# Fitting an antibody to a sulfur carrier protein

The target is the sulfur carrier subunit of molybdopterin synthase from Enterobacterales, a small protein involved in making the molybdenum cofactor.

Target sequence: MVKVSLPRQFMSYTDLIGDFESQGTTIQSVLGELVDTYPFLKVQLYNNDRALRNFVNLFVNEQMEVNLSASIPSCSRIKIIVAVAGG

The binder is an antibody Fv, the paired variable domains of a heavy and a light chain.

Starting sequences: VH: QVQLQESGPGLVAPSQSLSITCTVSGFSLTNYGVNWVRQPPGKGLEWLGMILSPGITYYNSALKSRLSISKDNSKSQVFLKMNSLHTDDTARYYCARSYDRLLEYWGQGTTLTVSS VL: DIVLTQSPASLSASVGETVTITCRASGNVSFLLAWYQQKQGKSPQLLVYYASRLADGVPSRFSGSGSGTQYSLKINSLQPDDFGSYYCQHVRYFPRTFGGGTKLEIK

Modelled complex:
Amino acid sequence: MVKVSLPRQFMSYTDLIGDFESQGTTIQSVLGELVDTYPFLKVQLYNNDRALRNFVNLFVNEQMEVNLSASIPSCSRIKIIVAVAGG
Amino acid sequence: QVQLQESGPGLVAPSQSLSITCTVSGFSLTNYGVNWVRQPPGKGLEWLGMILSPGITYYNSALKSRLSISKDNSKSQVFLKMNSLHTDDTARYYCARSYDRLLEYWGQGTTLTVSS
Amino acid sequence: DIVLTQSPASLSASVGETVTITCRASGNVSFLLAWYQQKQGKSPQLLVYYASRLADGVPSRFSGSGSGTQYSLKINSLQPDDFGSYYCQHVRYFPRTFGGGTKLEIK
């Protein structure tokens, strides 16, 4: 199972207590399962062009990833980070 | 110590509206979602809908036009409202807390009878 | 909406027997399937989640399995306390529908 750590801002759109677990084999398929389960996250993750919003960053096993089609191992962790201005 | 308790009118005439209250304790509605499930006499479980902690709602597709779920966080209460009641709406109504999409804590349920 | 079809609808069995209940989904639910037990006159109780993980306090004679659209609950060495109704539920999509139930009766 791939584990997805959601930022606090996204957790309020879910009834998750911790990580989201997925059997997807690419970043795109894992995020697809997340959005299938919690449709209100679609507009939080993606812009109208079906690309990640500019302030959404993904880290896979602590490495920043931009290629959503990349294959990922089944024990991977995806961390979703939302950039916050200021502070 | 997590508890949910349903309360409702018991008996309602057809075409009227239902309001059932789920009173919770041992957790905050700002942190957890609550589901509604009903069970007609001698029949199976039917998921009715839920409300997430920020107030986002999801409904059973067949009943969506007649259902409304809302809550009052300060009173620890979740409300199920259903319009245009039929005798087929006779059932035991449960509320249950979501924990990671799972229904681990259920109320004892309250019976609604829809009859003339 | 995902429709869950449970089989059999009812089952008679003796204490000590092993039984298997199935749940077939009309679409892929990706292991996001739970099993609930409801004893006569009681609220449902969670038995199994994520297809195969036992909830706290559930005896190891219960086991869940399956993937995709086909799921099973197995009860080894039936005990008197195991008789009642069993329901599957998926949580992959909204609405989070239940199966029609399986009533397990003592023979």

With each chain numbered sequentially, the site includes a target loop from T14 to G18, a strand from F20 to S22, and helical residues at S12 and Y13 and between E33 and F40.

All structures here are computed, and every verdict reflects a prediction about the interface, with no affinity ever measured. Each candidate adds script-chosen mutations to the incumbent, the best design so far, and is judged against it.

## The central loop and its neighbors

The first candidate is heavy-chain S98L + R101F. The serine hydrogen-bonds to target D15, while the arginine rests against target F20 and Y38. The pair is predicted to be very harmful. No reliable binding arrangement emerges, so there are no new contacts to explain why.

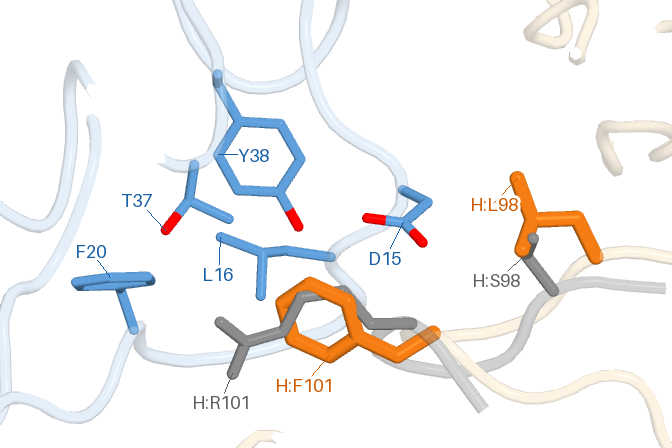
Heavy-chain S98L + R101F near target D15, F20 and Y38, with old side chains in gray, new ones in orange and target residues in blue. Only one of the repeated predictions is pictured each time, with dashes for its possible hydrogen bonds; the discussion ignores those that don't recur across predictions.

Light-chain Y93L + R96K changes a tyrosine touching target D36 and an arginine that forms a salt bridge with target D15. This is also predicted to be very harmful. Both replacements keep those contacts, but light-chain F94 loses target P39. Lysine may preserve the charge without reproducing the hydrogen-bond geometry of arginine's broad tip, though the leucine could also be responsible.

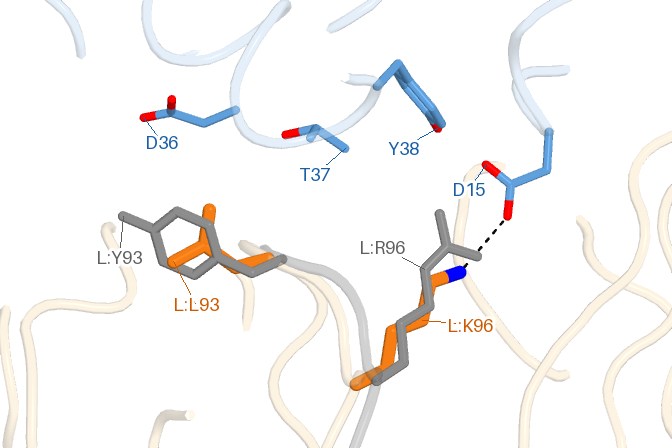
Light-chain Y93L + R96K beside target D15, D36, T37 and Y38.

In heavy-chain G33A + light-chain F31V, the glycine has no steady partner and the phenylalanine lies against target Q23. The combination is predicted to be helpful and becomes the incumbent. The alanine grazes target D15, and the valine reaches both M1 and Q23. Heavy-chain D100 gains contact with target L16 and a hydrogen bond to the G18 backbone, while light-chain Y50 picks up target M1. These scattered gains suggest that the whole antibody settles more closely.

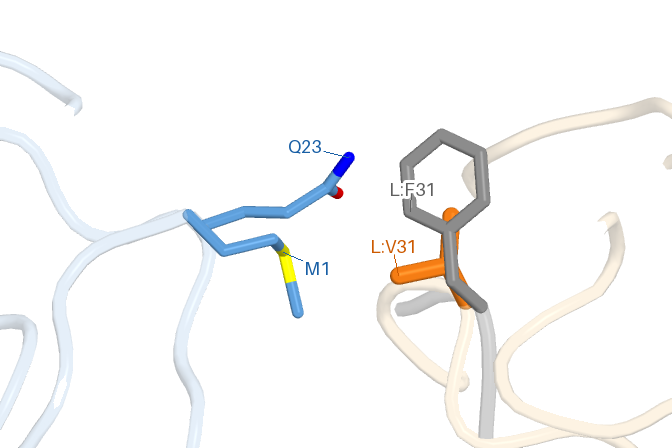
Light-chain F31V with target M1 and Q23.

Next, heavy-chain L52G + light-chain S30I replaces a leucine lying on target Y13 and a serine skimming target Q23 and E33. The predicted effect is harmful. Isoleucine meets target E33, but glycine holds no steady contact. Despite some gains elsewhere, contacts with target P39 and M1 disappear. Stripping away the leucine side chain may leave a gap beside target Y13.

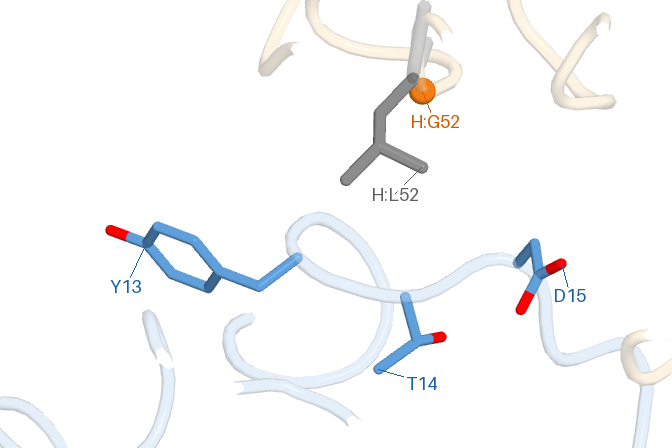
Heavy-chain L52G beside target Y13, T14 and D15.

Heavy-chain D100Y + light-chain V31R alters an aspartate that hydrogen-bonds to the target backbone at D15, I17 and G18, and a valine touching target M1 and Q23. It is predicted to be severely harmful. Tyrosine lies along target L16 to G18 without any of those bonds, and arginine keeps only Q23. Bulk is probably a poor substitute for pairing with the loop's polar backbone.

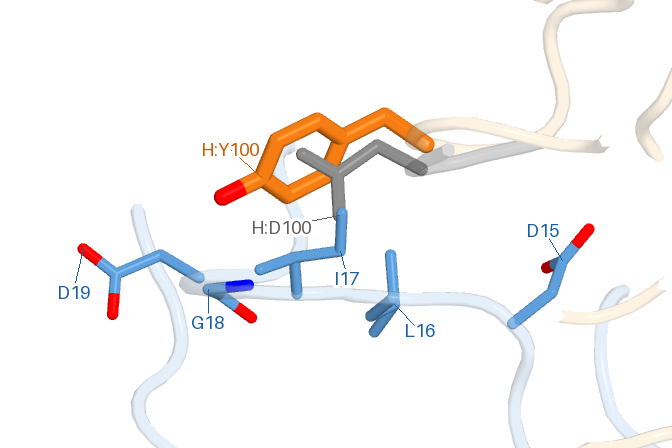
Heavy-chain D100Y along target residues D15 to D19.

## Around the rim and back to the loop

Light-chain S30Y + Y50N changes the serine near target Q23 and E33, plus a tyrosine resting on target M1 and E21. Together they are predicted to be harmful. The new tyrosine only brushes target Q23, the asparagine only brushes E21, and light-chain V31 loses both its partners. Thinner packing along this edge is a plausible cause.

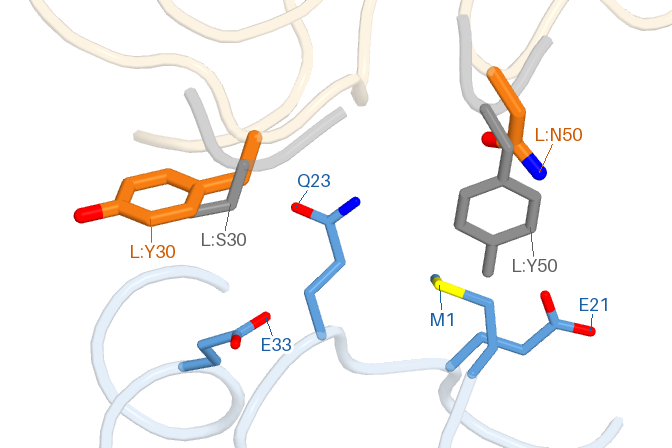
Light-chain S30Y + Y50N among target M1, E21, Q23 and E33.

Two serines change in heavy-chain S98H + light-chain S30V: the first bonds to target D15, and the second skims target Q23 and E33. This candidate is predicted to be very harmful. Histidine keeps the hydrogen bond and valine meets target Q23. Other contacts form too, but heavy-chain Y32, M50 and Y58 lose target I17, D15 and P39, respectively. The rigid histidine ring may disturb its neighbors.

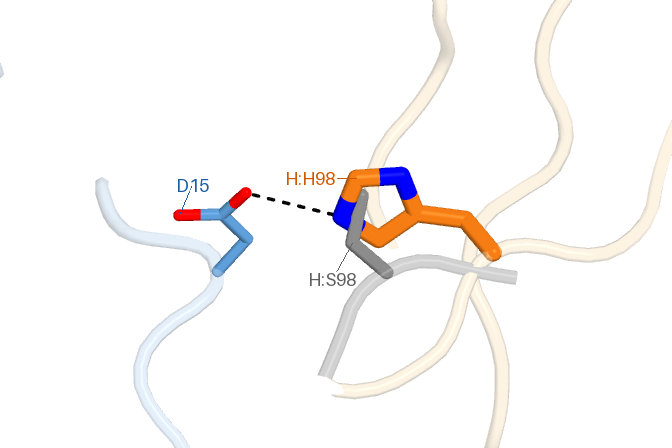
Heavy-chain S98H next to target D15.

Heavy-chain P54N + light-chain V91T replaces a proline against target S12 and a valine just reaching target T37. The pair is predicted to be helpful, and both mutations carry forward. Asparagine keeps the S12 contact and adds a hydrogen bond to its backbone, which proline has no donor to make. Threonine still only grazes target T37, while light-chain S30 gains a hydrogen bond to target E33. Either new bond could contribute.

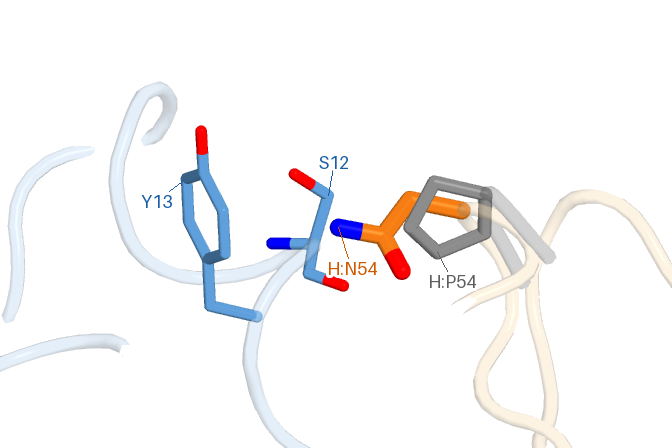
Heavy-chain P54N with target S12 and Y13.

In heavy-chain Y99A + light-chain L32F, the outgoing tyrosine leans on target I17, and the leucine makes glancing contact with target E21, E33 and T37. Predicted to be helpful, this candidate takes over as the incumbent. Alanine retains little contact, but phenylalanine spreads across target F20, E21 and E33, and heavy-chain R101 gains target T37. The broad ring may fill the space between strand and helix, although its effect is not isolated.

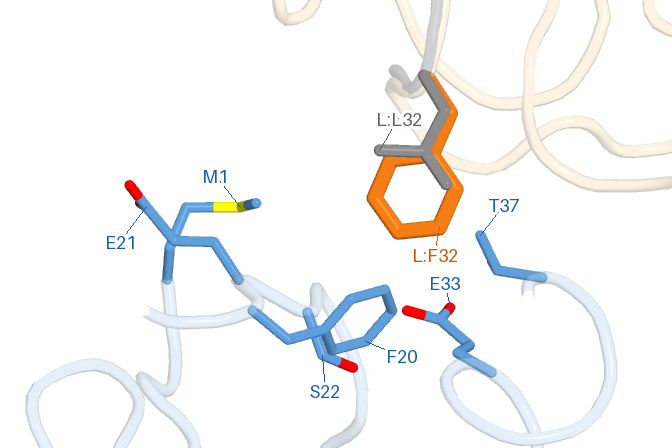
Light-chain L32F among target F20, E21, E33 and T37.

Heavy-chain L52N + light-chain F32S exchanges that ring, along with the leucine lying on target Y13 and T14. The change is predicted to be harmless, and with no clear gain the incumbent stays. Asparagine hydrogen-bonds to the target backbone at S12 and T14, while serine scarcely reaches E33. New polar bonds on one side may offset lost packing on the other.

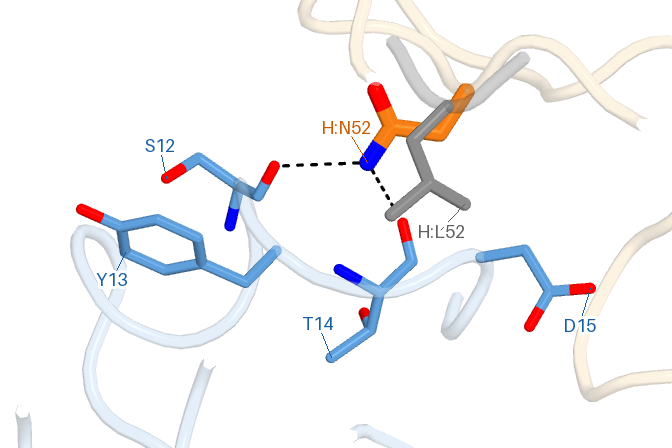
Heavy-chain L52N alongside target residues S12 to D15.

## The residues surrounding target D15

Heavy-chain D100A + R101I replaces the aspartate bonded to the target loop's backbone and the arginine resting on target F20 and T37. The result is predicted to be harmful. Both new residues bond to target D15 through their backbones, but the bonds to I17 and G18 vanish, as does the arginine's F20 contact. Light-chain R96 also loses its salt bridge. Nonpolar side chains seem unable to sustain this network.

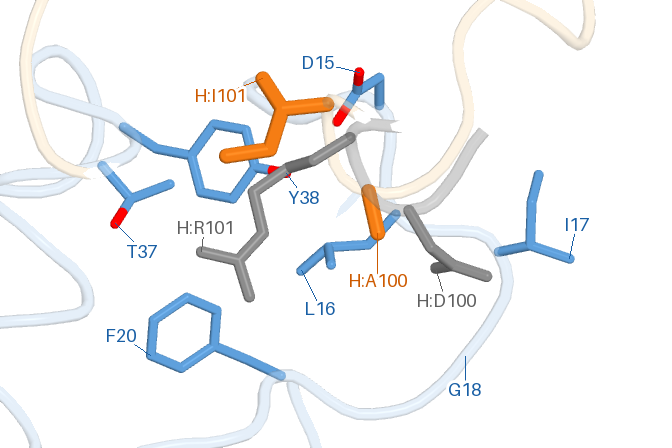
Heavy-chain D100A + R101I near target D15, I17, G18, F20 and T37.

Heavy-chain S98H + light-chain R96D changes two partners of target D15, one supplying a hydrogen bond and the other a salt bridge. It is predicted to be harmful. The antibody adopts a different pose, with histidine against target D49 and R50, and aspartate forming a salt bridge to that same R50. A negative charge facing target D15 probably disfavors the original arrangement.

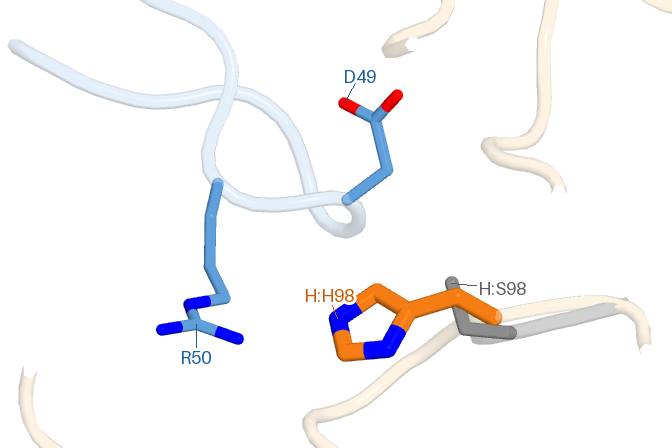
Heavy-chain S98H near target D49 and R50, with the old binder superimposed on the new pose.

Heavy-chain L52D + light-chain T91D swaps the leucine on target Y13 and T14 and the threonine grazing target T37. This pairing is predicted to be severely harmful, and it yields no dependable pose. One possibility is that two added negative charges repel a site already carrying D15, E21, E33 and D36.

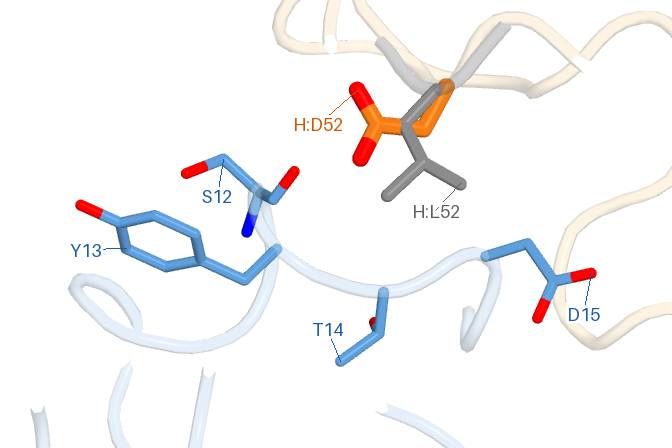
Heavy-chain L52D near target residues S12 to D15, with the variant superimposed on the earlier design's pose.

With light-chain Y93K + R96F, the tyrosine on target D36 and the arginine paired with target D15 change again. The predicted effect is very harmful. The pose shifts, leaving lysine without a steady partner and phenylalanine just reaching target E62. Light-chain S30 and F32 both lose target E33, and the latter also loses F20. The missing salt bridge may have helped position the whole light chain.

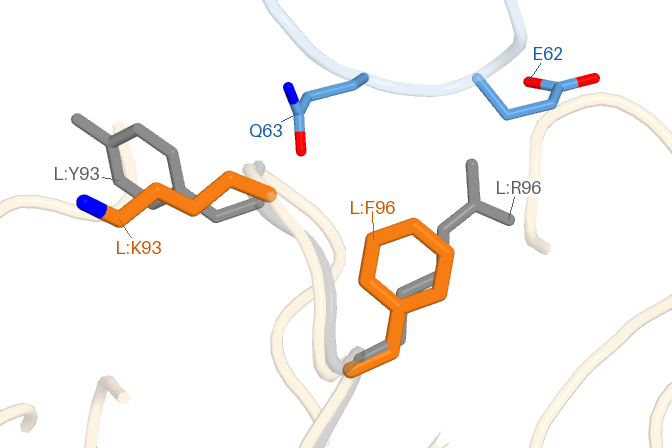
Light-chain Y93K + R96F with target E62 and Q63, with the old binder overlaid on the new pose.

Heavy-chain R101K + light-chain F94H alters the arginine against target F20 and T37 and the phenylalanine against target P39. These mutations are predicted to be harmless, but are not adopted. Lysine keeps target T37 and bonds to D15 through its backbone, while histidine lightly touches T37 and P39. A long, positive side chain may be enough at heavy-chain position 101.

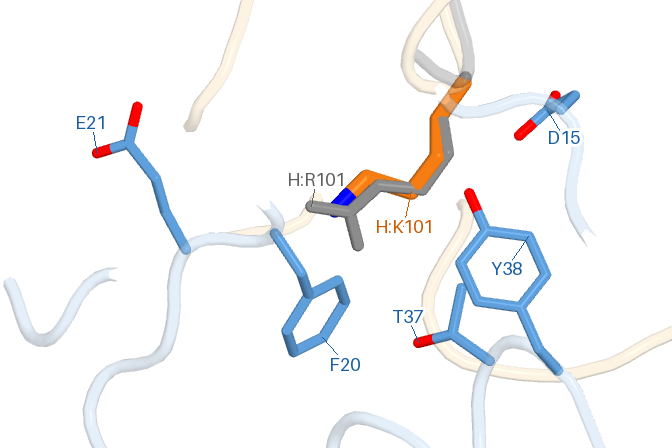
Heavy-chain R101K among target D15, F20 and T37.

In heavy-chain S53T + S98L, the first serine skims target S12 and T14, and the second hydrogen-bonds to target D15. The incumbent remains, as the pair is predicted to be merely harmless. Threonine brushes target S12, and leucine rests on D15 without the hydrogen bond. That bond therefore looks dispensable here, and the first candidate's result may owe more to heavy-chain R101F or to its different surroundings.

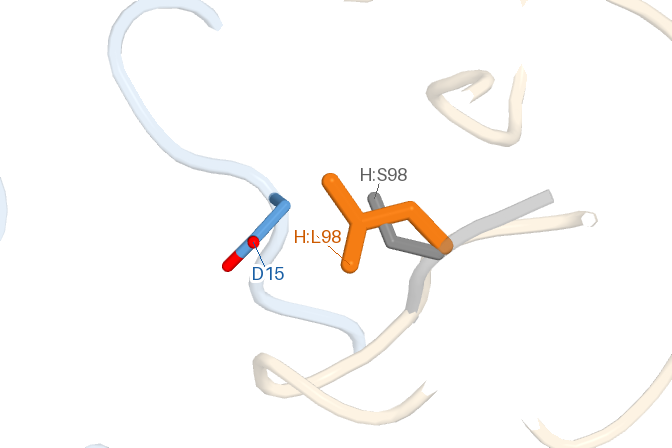
Heavy-chain S98L next to target D15.

Heavy-chain D100N + light-chain Y50T changes the aspartate bonded to target D15, I17 and G18, and the tyrosine on target E21. This too is predicted to be harmless, leaving the incumbent in place. Asparagine preserves the bonds to target D15 and I17, and threonine touches M1. Shape and hydrogen bonding appear to matter more than charge at heavy-chain position 100.

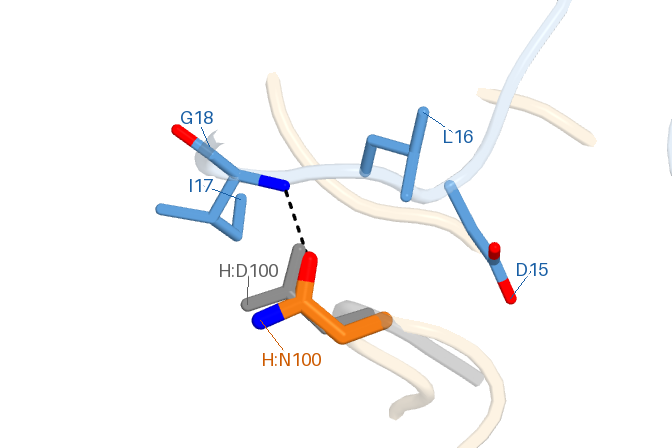
Heavy-chain D100N along target residues D15 to G18.

## The whole interface

The best design carries heavy-chain G33A + P54N + Y99A and light-chain F31V + L32F + V91T. Its interface is modelled with confidence and is predicted to be far better than the starting one.

Final sequences: VH: QVQLQESGPGLVAPSQSLSITCTVSGFSLTNYAVNWVRQPPGKGLEWLGMILSNGITYYNSALKSRLSISKDNSKSQVFLKMNSLHTDDTARYYCARSADRLLEYWGQGTTLTVSS VL: DIVLTQSPASLSASVGETVTITCRASGNVSVFLAWYQQKQGKSPQLLVYYASRLADGVPSRFSGSGSGTQYSLKINSLQPDDFGSYYCQHTRYFPRTFGGGTKLEIK

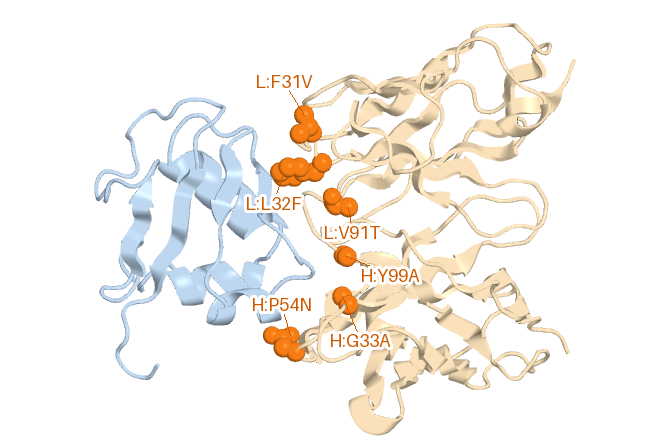
The final complex, with the target in pale blue, the binder in pale orange and side chains that differ from the start as orange spheres.

Because mutations come in pairs, lessons about single positions are inferences. At the center, the predictions favor arginine at light-chain 96 facing target D15, and a compact hydrogen-bonding residue, aspartate or asparagine, at heavy-chain 100. Heavy-chain 101 accepts arginine or lysine, and heavy-chain 98 accepts serine or leucine.

Around target S12 to T14, they favor a hydrogen-bond donor at heavy-chain 54 and a side chain at heavy-chain 52 that either packs or bonds. Across the site, the favored combination is a small hydrophobic residue at light-chain 31 and an aromatic one at 32, with serine at 30. Unchanged throughout, light-chain R53 and R92 pair with target E21 and D36, while heavy-chain I56 and Y58 cover the patch formed by target Y13, P39 and F40.

The predictions argue against adding negative charge opposite this acidic surface, placing histidine at heavy-chain 98 or glycine at heavy-chain 52, and trading hydrogen bonds to the target loop's backbone for bulk.